# A minibinder interface on bacterial L-fuculose phosphate aldolase

## The starting design

The starting design is a 71-residue helical minibinder that rests its second and third helices against bacterial L-fuculose phosphate aldolase.

Target sequence: MNHTGSIQLFLDTCHLIHAKGLVSGSGGNISLRCDDGILITPSGRSLESLKEEDLVLLQMDGSCTCPNGGIPSKEWRMHLACYHARPDVSALVHVHSSNAVAVSCMKDADSSCAIPVYTPGYSMRVGELPLLPYMTPGSVELCDHVFPLIAERNSVLLANHGPLAVGRSMEEALNIIEEIEDEAKLFLLLGDRGIAMTKAQQNALPSHGLRF

Starting binder sequence: MTPLEKFLAKAERDLDLLRRGEDEKVNKDAFNKAFRKALKDAMERGDPDAVDLAYDIKREFYALVAERARQ

Backbone model:
């Protein structure tokens, strides 16, 4: 295995996430588990312009190195907590995509299923998406609550903050984020006029979106 | 007792309670507090074995919590 291939995959995915409009400004933070550690985005930088020298290599014990002395994302503890909860995954994508954030701010949100399951793709990749109440980004409290959710599922919506997904690859984690953002958009467009899939219809699908 | 030793003692009791189905006697906030103290200490000392052990126990704890919730 080579570190160079993992770096290029990471950078390509960061640039793609920006190009897809899933982040703006310096928003979002992405990580990838490699042979020699976890590549993670730096604090305060746009995903659009990241270069290899900007990346931080984070270890499971919380130590890190960066060629240019950069500082990991302020949410690095949440990334580590997820990787500790899920030894089987290699990627984490966290964005502040507008439709998912908007849903996370709605009154009377269903904390066990933040977005109605309208479509089979969402059902198979996400399913019932828990909505975690607001906690300060980067806090240990947030990690305490994200850990058990991610231990049992591949995604969570953070109230007033945005969605988080884990995957066995960058592509898999990104596809989950895309499903969340697209379904959130449908929810906002439909309001109370939508007809969600029944539980029986969801259960008839070849996968259920809990975990891999 | 060190923060890790305190966490291990707490976890042993909590895991035993969960295995016996006595979920109401388990305080998740207290478990998390003990975990955080152990983890902070382990990271500050640069002790990866202690970090791994603390997380192994946290995974077992929440796996039991999830199993009980599905009952």
């Amino acid at each position: 295995m080579n570190h160079t291939g993992s770096i290029q995959l990471f950078l390509d995915t960061c640039h793609l996430i920006h190009a897809k409009g899933l982040v703006s400004g310096s928003g979002g933070n992405i990580s990838l588990r490699c042979d020699d550690g976890i590549l993670i985005t730096p604090s305060g930088r746009s995903l659009e312009s990241l270069k290899e020298e900007d990346l931080v290599l984070l270890q499971m014990d919380g130590s890190c190195t960066c060629p240019n002395g950069g500082i990991p994302s302020k949410e690095w503890r949440m990334h580590l907590a997820c990787y500790h909860a899920r030894p089987d995954v290699s990627a984490l994508v966290h964005v502040h995509s507008s439709n998912a954030v908007a849903v996370s701010c709605m009154k009377d949100a269903d904390s066990s299923c933040a977005i109605p399951v309208y479509t089979p793709g969402y059902s198979m990749r996400v399913g019932e998406l828990p909505l975690l109440p607001y906690m300060t980004p980067g806090s240990v409290e947030l990690c305490d609550h994200v850990f058990p959710l991610i231990a049992e599922r591949n995604s969570v919506l953070l109230a007033n903050h945005g969605p988080l997904a884990v995957g066995r690859s960058m592509e898999e984690a990104l596809n989950i984020i895309e499903e969340i953002e697209d379904e959130a958009k449908l929810f906002l467009l439909l309001g109370d006029r939508g007809i969600a899939m029944t539980k029986a219809q969801q259960n008839a699908l070849p996968s259920h979106g809990l975990r891999f | 007792m060190t923060p890790l030793e305190k966490f291990l003692a707490k976890a042993e009791r909590d895991l035993d309670l969960l295995r016996r189905g006595e979920d109401e006697k388990v305080n998740k906030d207290a478990f998390n507090k003990a975990f955080r103290k152990a983890l902070k200490d382990a990271m500050e000392r640069g002790d990866p074995d202690a970090v791994d052990l603390a997380y192994d126990i946290k995974r077992e704890f929440y796996a039991l919590v999830a199993e009980r919730a599905r009952q």

Helix 3 of the binder gathers Y55, K58, R59 and Y62 around target F147 and extends to target E152. From helix 2, N32 and R36 meet target D144, while M43 lies against target D61 and G62. All structures and outcomes here are a model's predictions, not laboratory measurements. Each candidate carries one edit to the binder and is compared with the template, the best design so far.

## Around target F147 and D144

Y62->R, in helix 3, is strongly disfavored by the calculation. The tyrosine lies against target F147 and P148, whereas the arginine candidate cannot be placed reliably. A flexible, charged side chain is probably a poor substitute for a ring on this nonpolar patch.

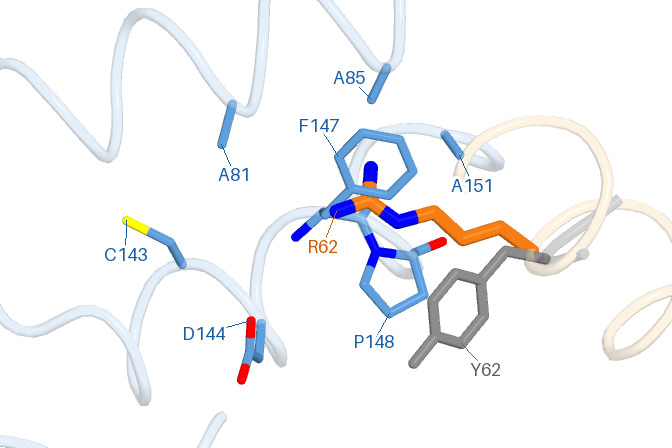
Y62->R is overlaid on the template's pose near target F147 and P148, with the old side chain gray, the new one orange and target residues blue. Each close-up shows one of several predicted models, with close polar atoms joined by dashes; the text goes by what most predictions agree on, which may be fewer bonds.

With R36->K, in helix 2, predicted affinity decreases sharply. The arginine touches target V140 and forms a salt bridge with target D144; with lysine, no dependable binding mode emerges. Positive charge alone does not appear to satisfy this position.

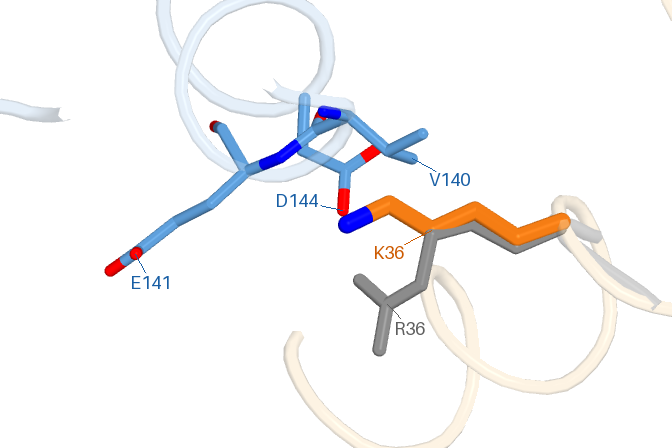
R36->K is overlaid on the template's pose beside target V140, E141 and D144.

One turn earlier, N32->R has a large negative predicted effect. The small, neutral asparagine sits against target D144, and its replacement leaves the complex uncertain. Although arginine could pair with aspartate, it may be too long for this spot.

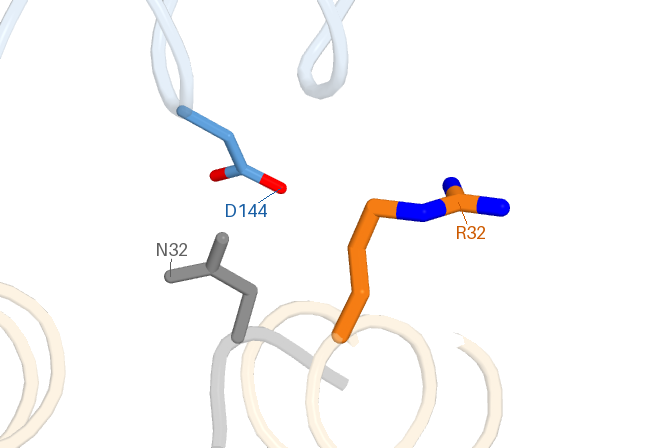
N32->R is shown with target D144.

## The two ends of helix 3

P48->G improves predicted binding, and this candidate becomes the template. Both residues only graze target D61 from the start of helix 3, but binder Y55 gains a contact with target A81. Removing the rigid proline may let the helix settle a little differently.

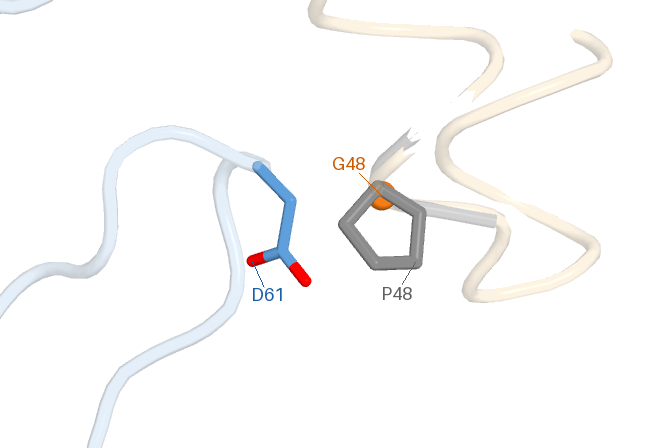
P48->G is shown near target D61.

Toward the other end, A66->K leaves predicted binding essentially unchanged. Lysine keeps alanine's contact with target E152 and adds a salt bridge, while binder R70 loses its own bridge to that glutamate. One ion pair seems simply to replace another, and the template retains A66.

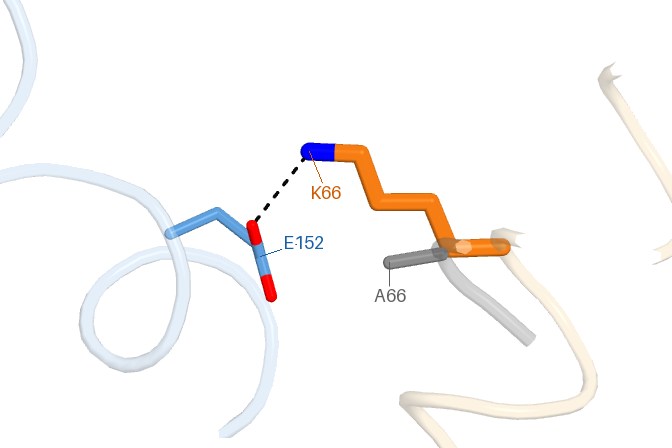
A66->K is shown with target E152.

## Contacts with the target loops

The calculation strongly disfavors R59->W, in the middle of helix 3. In the template, arginine hydrogen-bonds to the backbone of target H84 and lies along target A85, P87 and F147. The tryptophan candidate has no convincing placement, perhaps because a rigid ring cannot reproduce that reach and bonding geometry.

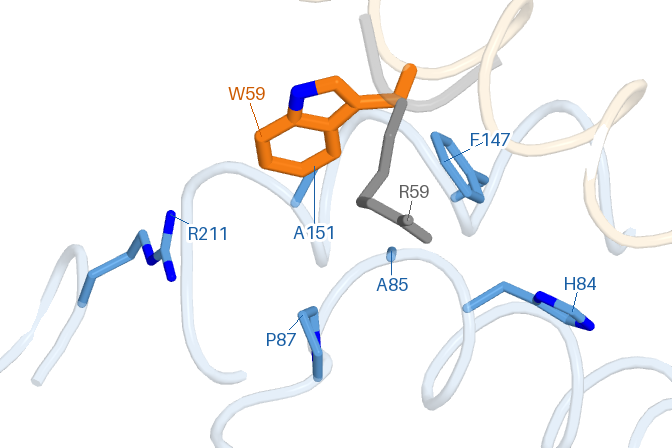
R59->W is shown among target H84, A85, P87 and F147.

Predicted binding is reduced by M43->I, in helix 2. Methionine rests against target D61, which isoleucine scarcely reaches, and binder Y55 loses its contact with target A81. The shorter, branched side chain may support this edge of the interface less well.

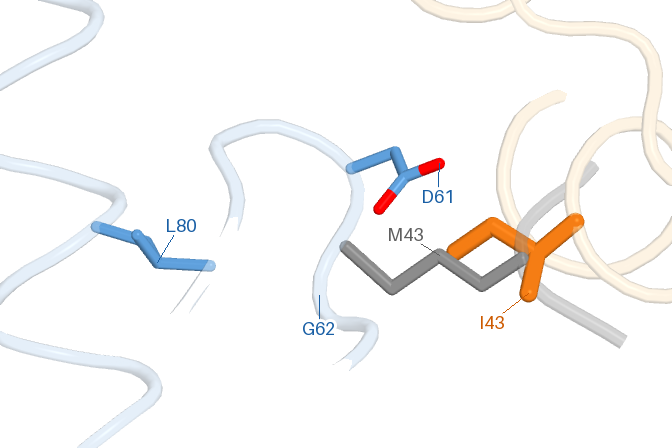
M43->I is shown near target D61, G62 and L80.

## Helix 2 opposite target D144

For N32->Y, predicted affinity decreases steeply. Asparagine's contact with target D144 gives way to an unresolved binding mode. Together with the arginine candidate, this suggests that position 32 has little room for a large side chain.

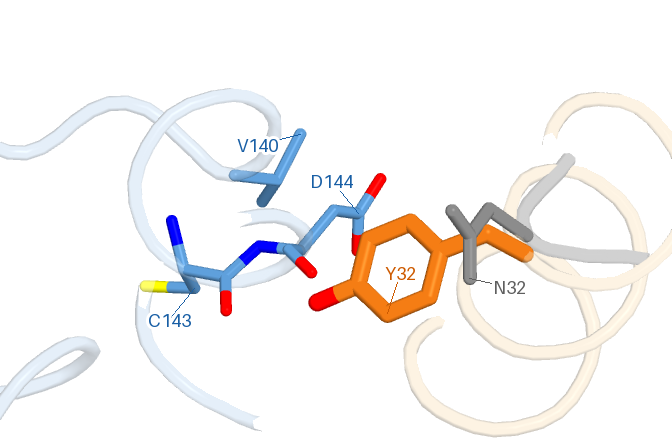
N32->Y is overlaid on the template's pose near target V140, C143 and D144.

For R36->N, predicted affinity increases greatly, and the edit joins G48 in the template. Asparagine keeps the contact with target V140 and exchanges the salt bridge to target D144 for a hydrogen bond. Binder K58 already pairs with that aspartate, so a compact, neutral partner may fit better than a second long cation, whether arginine or lysine.

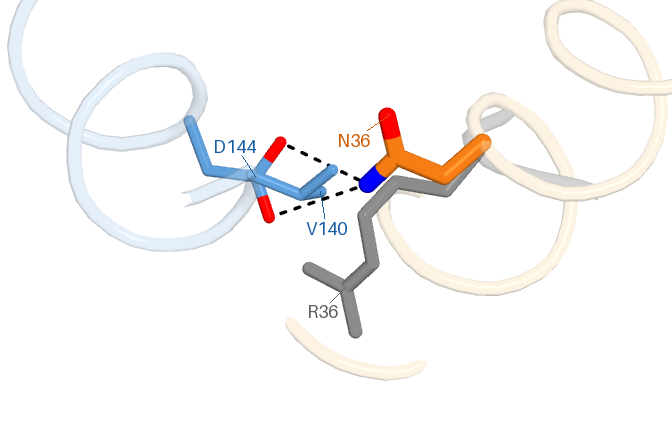
R36->N is shown with target V140 and D144.

## Beside target H84 and D61

R59->N greatly reduces predicted binding. The model finds no reliable arrangement to replace the one in which arginine bonds to the target H84 backbone and touches target A85, P87 and F147. Asparagine can donate hydrogen bonds but is probably too short to span this site.

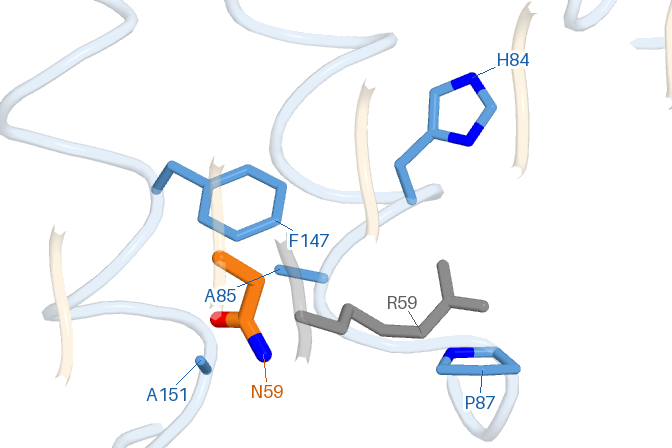
R59->N is shown among target H84, A85, P87 and F147.

The predicted effect of M43->Y is negative. Tyrosine keeps methionine's contact with target D61 and also reaches target G62 and W76. These broader contacts do not explain the outcome, and methionine stays.

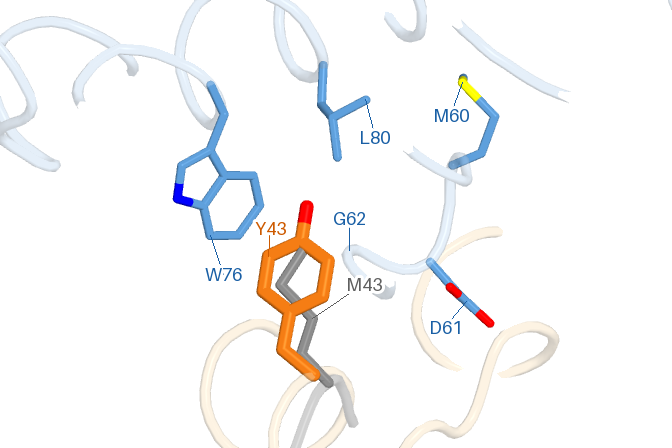
M43->Y is shown near target D61, G62 and W76.

## The center of helix 3

K58->E is heavily disfavored by the calculation. Lysine forms a salt bridge with target D144 and leans on target F147, while the glutamate candidate lacks a trustworthy pose. Repulsion between the two carboxylates is a likely cause.

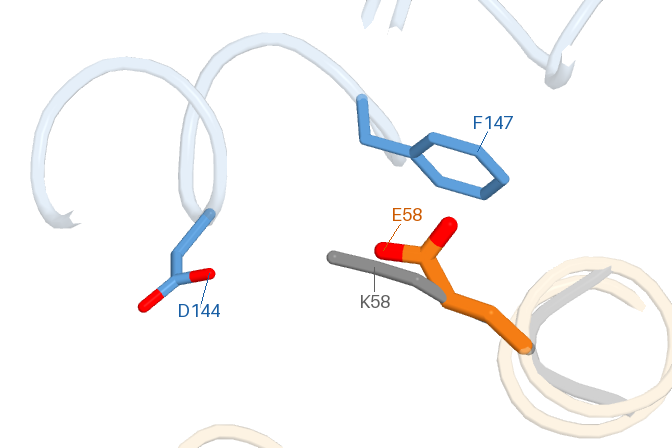
K58->E is overlaid on the template's pose beside target D144 and F147.

With K58->R, predicted binding is greatly reduced. Arginine preserves both the bridge to target D144 and the contact with target F147, but binder Y55 no longer touches target A81. The bulkier charged group may shift the helix, although so small a contact change hardly accounts for so large an effect.

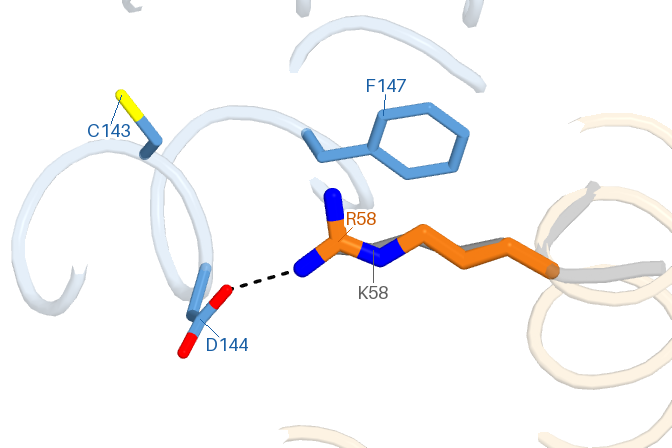
K58->R is shown with target C143, D144 and F147.

Y55->L causes a large decrease in predicted affinity. Tyrosine spans target A81, H84 and F147, and with leucine the binder's position becomes uncertain. Hydrophobicity alone seems insufficient without the reach and flat face of the ring.

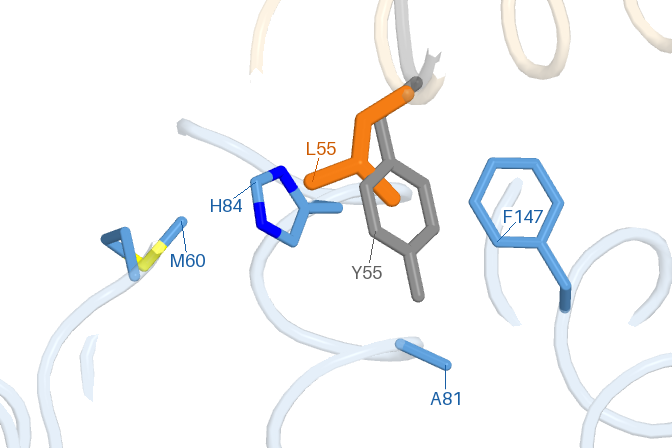
Y55->L is overlaid on the template's pose near target A81, H84 and F147.

## The helix 2 periphery and the aromatic patch

K40->D, in helix 2, is favored by the calculation and enters the template. Neither residue makes a lasting contact with the target, so direct contacts do not explain the gain. An effect on the binder's own charge balance is possible.

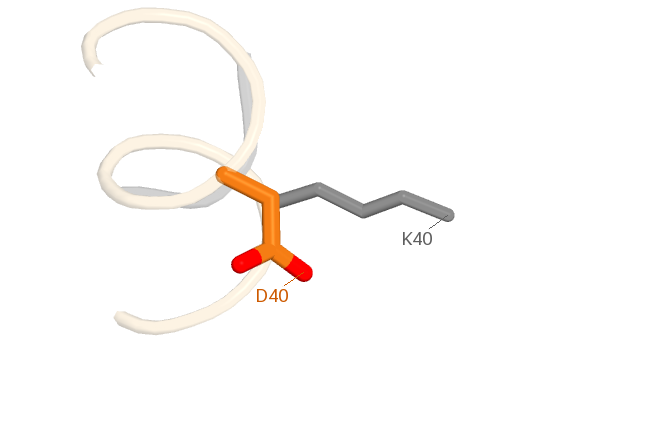
K40->D is shown with no target residue close enough to draw.

Y55->M reduces predicted binding. Of the tyrosine's partners on the target, methionine keeps H84 but loses A81 and F147. As with leucine, a nonaromatic side chain appears unable to cover the patch, though the predicted penalty is milder.

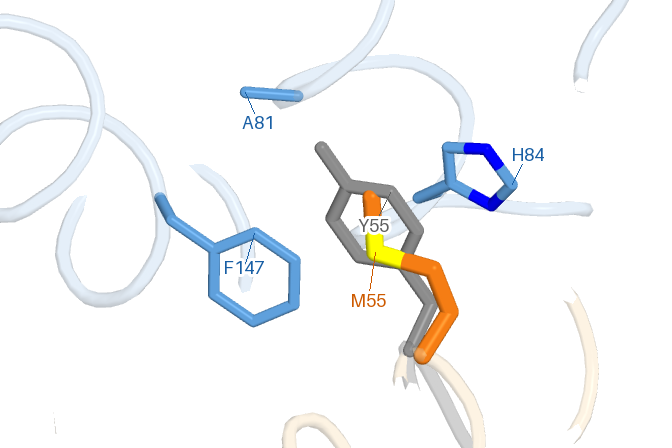
Y55->M is shown with target A81, H84 and F147.

## What the target asks of a binder

The best design of the series combines P48->G, R36->N and K40->D. Its interface is modelled with confidence, and its predicted binding is greatly improved over the start.

Final binder sequence: MTPLEKFLAKAERDLDLLRRGEDEKVNKDAFNKAFNKALDDAMERGDGDAVDLAYDIKREFYALVAERARQ

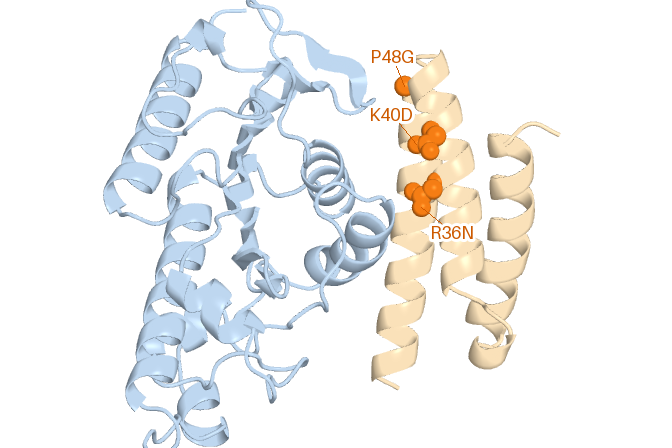
The final complex is shown with the target pale blue, the binder pale orange and the edited positions G48, N36 and D40 as orange spheres.

The predictions favor a binder that surrounds target F147 with aromatic rings at positions 55 and 62, an arginine at 59 that reaches the target H84 backbone, and a lysine at 58 that pairs with target D144. On helix 2, they favor compact, neutral asparagines at 32 and 36 beside that same aspartate, and a flexible methionine at 43 against target D61. Outside the main contacts, glycine is preferred to proline at 48 and aspartate to lysine at 40.

The calculation disfavors bulky residues at 32, long cations at 36, an acid at 58 and loss of either tyrosine ring. Even a charge-preserving swap can be costly near target D144. Added contacts at the edges, as with tyrosine at 43 or lysine at 66, bring no predicted benefit.